The binder covered a largely helical patch on bacterial L-2-amino-thiazoline-4-carboxylic acid hydrolase, where aromatic and aliphatic side chains lay alongside charged residues and several loops. It was a minibinder of 68 residues.

Target sequence: MIMNNDFEEQWIAKLHHGLIKIGKEYLYDEIEKSIRNDDPVDWSQKLMNFLSQRLTEEEIKQVMCSCACLTPKDNLKHIREEYTRTKDIQHVHNLLQQQFESFIREYKNLDDDQIDFLRENGWGMAGKLDGNVIYATKIPKEFHKYFAEKDERKKQYYYCHCPRIRETILENRFIDLQYCYCGAGFYKDIWEYITQGDVQVEVLESILKGDKYCKIAIYL

Starting binder: MEEAVAEMKRVRREIFRAHKDLEELTDEFLEEMREALLEVARKYADYEEELEEKVESAIAEVHMLANM

All structures and outcomes here came from computational predictions of the interface, and none was measured.

At the start, the binder's third helix and terminal Met68 made most of the contacts, reaching target residues such as Pro72, Phe103, Met125 and Phe186. Its first helix lay against the target's Glu106 and Tyr107. Each step mutated the parent, meaning the best design up to that point.

The first step was R13Y, and with this mutation the binder was predicted to bind far less strongly. Arg13, on the first helix, had rested against the target's Glu106, whereas the tyrosine variant could not be placed reliably. Losing a positive charge beside that carboxylate may have been the cause. The parent stood.

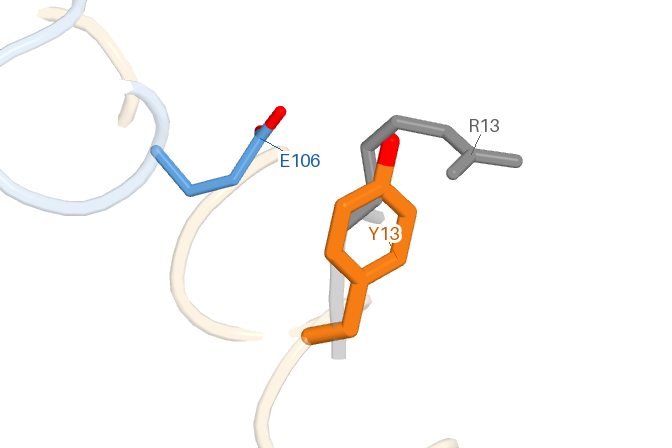
R13Y, with the old side chain in gray, the new one in orange and the target's Glu106 in blue. Throughout, dashed lines are the polar contacts of just the one model drawn; the text follows the consensus of the predictions, so the two can differ.

The binder bearing R17Q was expected to stick far worse than the parent, and was set aside. Arg17, also on the first helix, had no consistent partner on the target, yet with glutamine no trustworthy binding mode emerged. The contacts did not explain this.

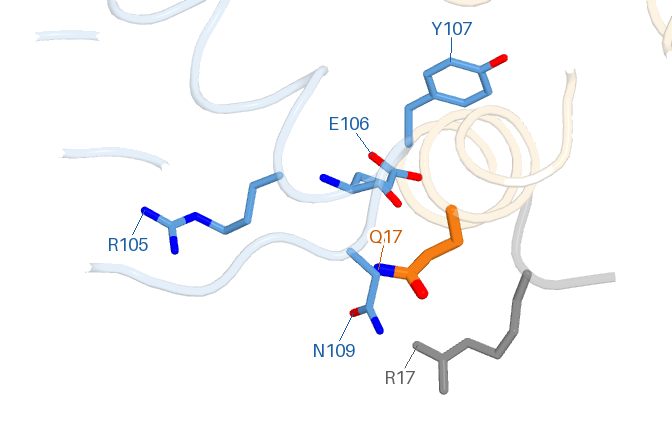
R17Q laid onto the parent's pose, near target Arg105, Glu106, Tyr107 and Asn109.

For H63Q, computed affinity fell far below the parent's. His63, on the third helix, had leaned on Thr71 and Pro72 in a target loop, and the variant had no well-defined placement. Perhaps a flexible, polar amide offered that loop too little nonpolar surface. Histidine stayed.

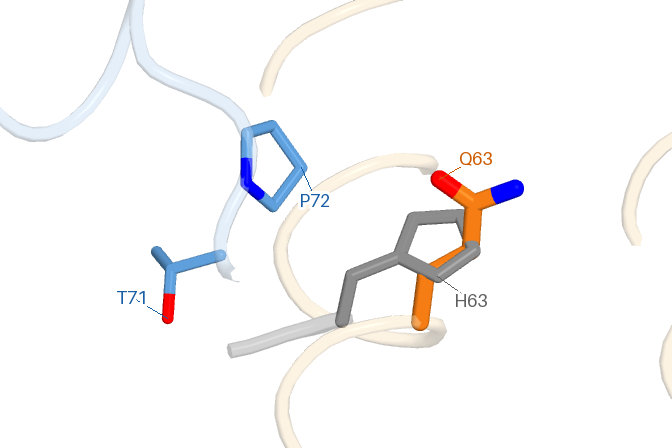
H63Q beside the target's Thr71 and Pro72.

F16W was expected to weaken the complex greatly. Phe16, on the binder's first helix, had sat against the target's Tyr107, while with tryptophan the docking became uncertain. The larger indole may not have fitted the space available, and the mutation was dropped.

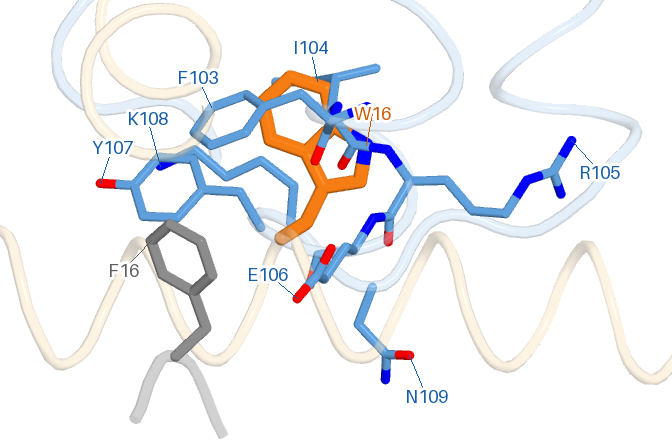
F16W superposed on the parent's pose, with the target stretch from Phe103 to Asn109.

Carrying E61S and V62P, the binder formed a far weaker modelled interaction than the parent. On the third helix, Glu61 had met the target's Asn75, Gln99 and Phe103, and Val62 had grazed that same phenylalanine. The double mutant found no convincing position and was discarded. Proline tends to break helices, but its effect could not be separated from the shortening of Glu61.

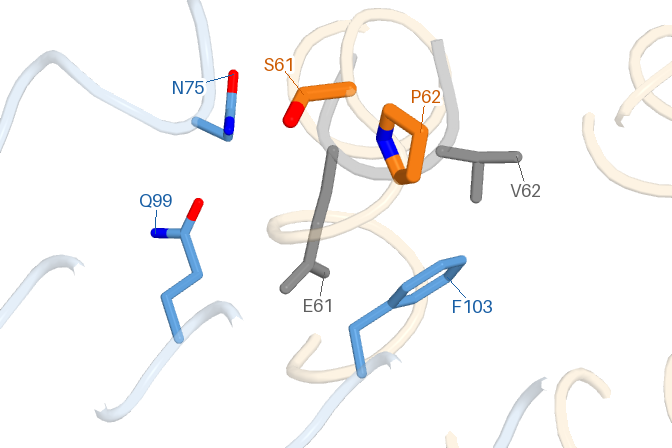
E61S and V62P laid onto the parent's pose, with target Asn75, Gln99 and Phe103.

L25P was likely an improvement. This binder loop position only brushed the target's Tyr107, whether leucine or proline, but the neighbouring Glu24 gained a salt bridge to the target's Lys141. Proline restricts the backbone and may have shaped the loop to present that carboxylate. This variant became the parent.

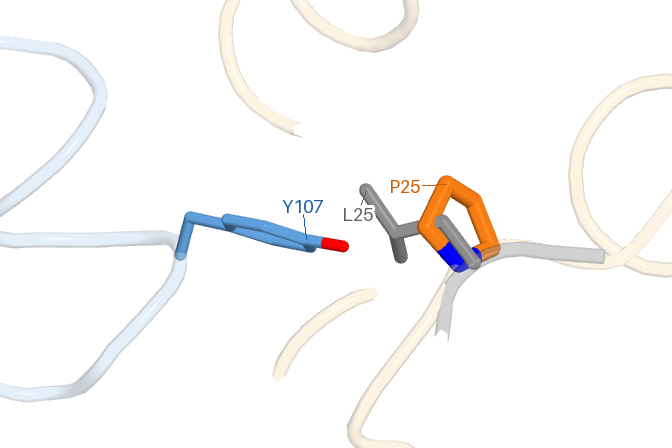
L25P near the target's Tyr107.

If given A60R, the binder was predicted to bind less strongly. Ala60, on the third helix, had nestled against the target's Pro72, Asp74 and Asn75, and arginine kept only the proline. Despite some gains elsewhere, binder His63 came away from target Thr71 and Pro72, suggesting that the long side chain displaced the helix. Alanine was retained.

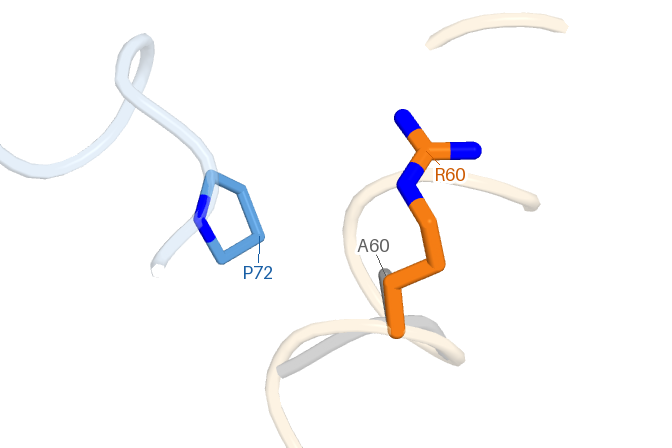
A60R at target Pro72, with the parent laid onto the variant's pose.

The binder bearing E61Y was modelled as sticking far worse than the parent. Glu61 faced the region around the target's Asn75 and Gln99, whose amides can pair with a carboxylate. A bulky ring probably suited that spot poorly, although there was no dependable structure to confirm it. The parent was unchanged.

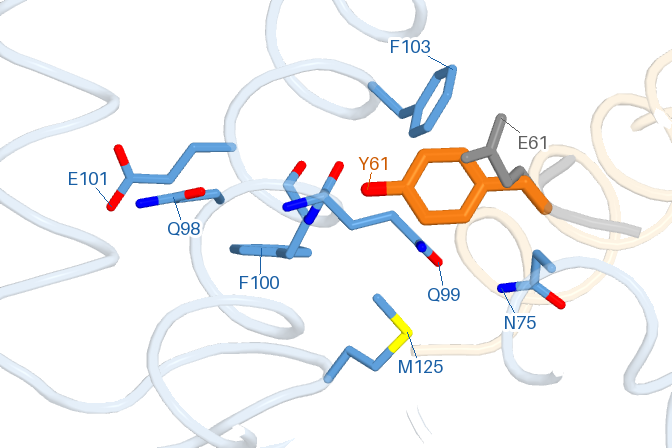
E61Y superposed on the parent's pose, among target residues including Asn75, Gln99 and Phe103.

With A60G, predicted affinity decreased relative to the parent. Glycine merely skimmed the target's Asn75 and gave up Pro72 and Asp74. Binder Glu61 gained a hydrogen bond to target Gln99, while binder Arg12 left target Phe103. Taken with the arginine result, this suggested that a methyl group fitted the space well, and glycine may also have loosened the helix. Alanine stayed again.

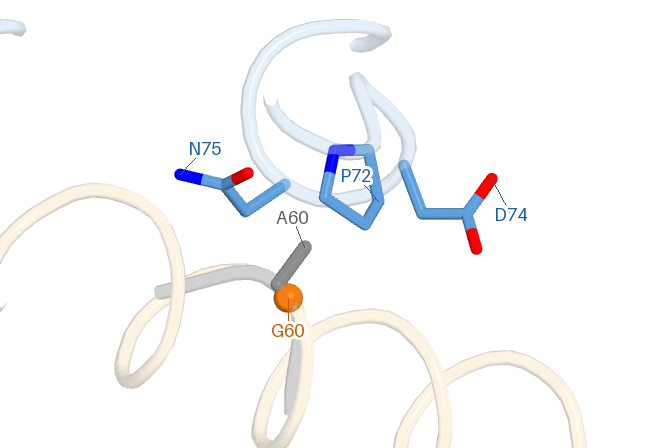
A60G facing the target's Pro72, Asp74 and Asn75.

N67Y was expected to leave the strength of the complex about unchanged. Near the end of the third helix, tyrosine preserved asparagine's contacts with the target's Thr71 and Phe186, adding Cys69 and a backbone hydrogen bond to Lys138. Nearby, binder Leu65 exchanged target Phe100 for Tyr107. The extra contacts brought no clear benefit, so the mutation was not kept.

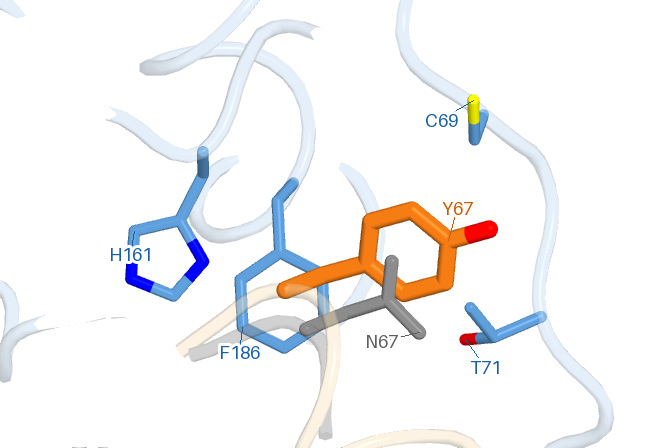
N67Y with the target's Cys69, Thr71, His161 and Phe186.

Carrying H63I and M68F, the binder formed a stronger predicted interaction than the parent. At the binder's C terminus, Phe68 retained methionine's contacts with the target's Phe100, Met125 and Phe186, and its main-chain hydrogen bond to Ile139. The ring also lay against target Tyr187 and Ile190, while Ile63 had no stable contact where histidine had met the target loop. Better filling of an aromatic pocket seemed the likelier explanation, but neither mutation was tested alone. Both were carried forward.

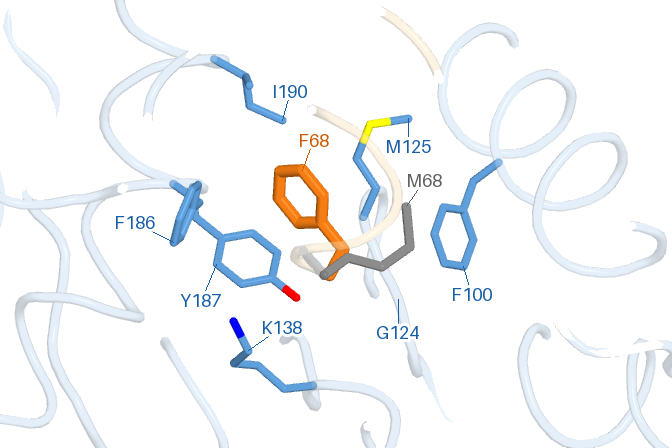
M68F among target residues including Phe100, Met125, Phe186, Tyr187 and Ile190.

F16W, repeated on this new parent, was likely a large setback. Phe16 had touched the target's Glu106 and Tyr107. Tryptophan kept only Tyr107, adding a hydrogen bond to its backbone, and binder Ala66 lost contact with that tyrosine. The indole may have disturbed the surrounding packing by more than a hydrogen bond could repay. Phenylalanine remained.

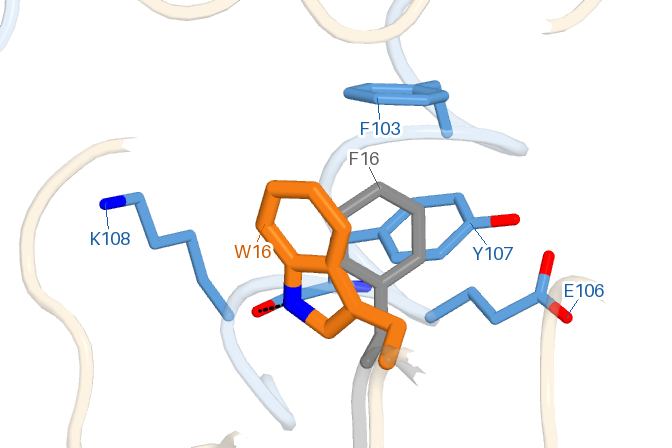
F16W beside the target's Phe103, Glu106, Tyr107 and Lys108.

Mutated by E61D and I63V, the binder was predicted to bind less strongly. Glu61 had hydrogen-bonded to the target's Gln99, and aspartate bonded to both Gln99 and Asn75. Neither isoleucine nor valine at binder position 63 held a lasting contact. These contacts did not account for the loss or show which shortening caused it, and the pair was dropped.

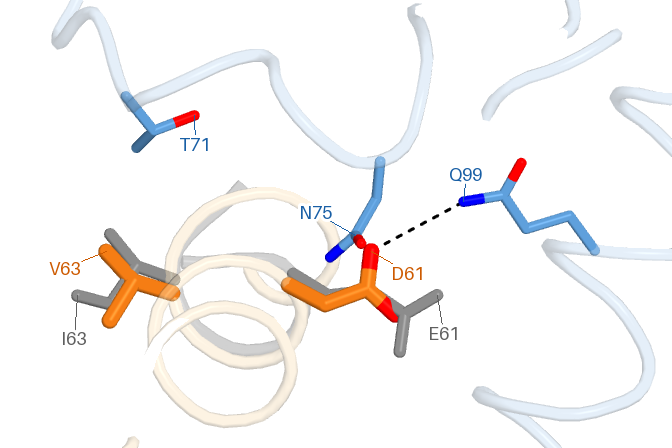
E61D and I63V with the target's Thr71, Asn75 and Gln99.

The binder bearing F16L was expected to stick worse than the parent, and was not adopted. Leucine settled on the target's Phe103 instead of Glu106 and Tyr107. Among other shifts, binder Arg12 lost its salt bridge to target Glu106, and binder Phe68 lost target Phe100. With tryptophan also disfavored, the site appeared to prefer a ring of phenylalanine's size.

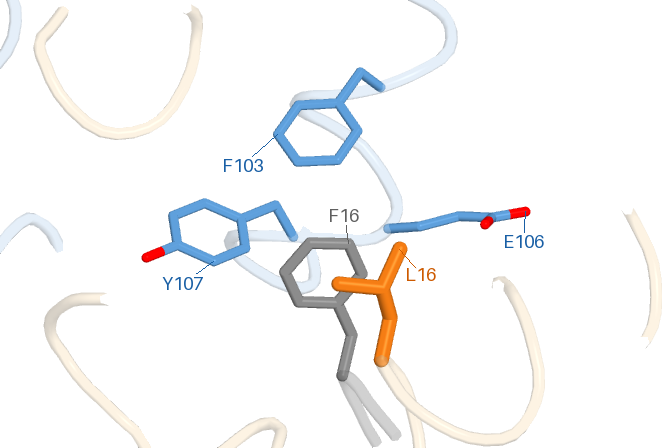
F16L near the target's Phe103, Glu106 and Tyr107.

For L65F, computed affinity increased over the parent's. Leu65, on the third helix, had touched the target's Phe103 and Met125, and phenylalanine kept both while extending to Leu96, Gln99 and Phe100. Binder Phe16 and Ala60 also gained packing, although Arg12 lost its salt bridge and Asn67 let go of target Lys138 and Phe186. Fuller occupation of this hydrophobic patch probably outweighed those losses, and the mutation was kept.

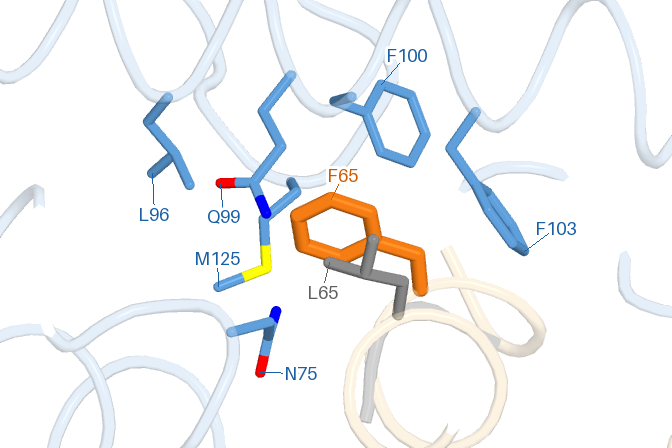
L65F with the target's Asn75, Leu96, Gln99, Phe100, Phe103 and Met125.

The best design overall combined L25P, H63I, L65F and M68F. It was predicted to bind far better than the start, with a confidently modelled interface.

Final binder: MEEAVAEMKRVRREIFRAHKDLEEPTDEFLEEMREALLEVARKYADYEEELEEKVESAIAEVIMFANF

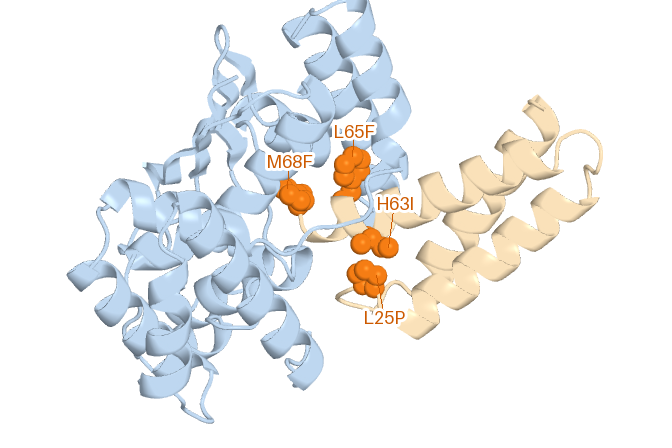
The whole final complex, with the target in pale blue, the binder in pale orange and the side chains changed by L25P, H63I, L65F and M68F as orange spheres.

Above all, the predictions favored a hydrophobic C-terminal anchor on the binder. Phe65 sat against the target's Leu96, Phe100 and Phe103, Met64 against its Leu76 and Ile190, and Phe68 against its Met125, Phe186 and Tyr187. Along the third helix, they favored a small alanine at 60 and retaining glutamate at 61, opposite target Gln99. Position 63 accommodated histidine or, alongside Phe68, isoleucine, which met target Thr71 and Pro72 in the final model.

On the binder's first helix they favored Phe16 with arginines at 13 and 17, the former pairing with target Glu106. In the following loop they favored Pro25, beside Glu23 and Glu24, which reached target Lys145 and Lys141. They disfavored replacing those arginines with the neutral residues tried, making position 16 or 60 larger or smaller, putting tyrosine at 61 or glutamine at 63, and probably placing proline within the third helix.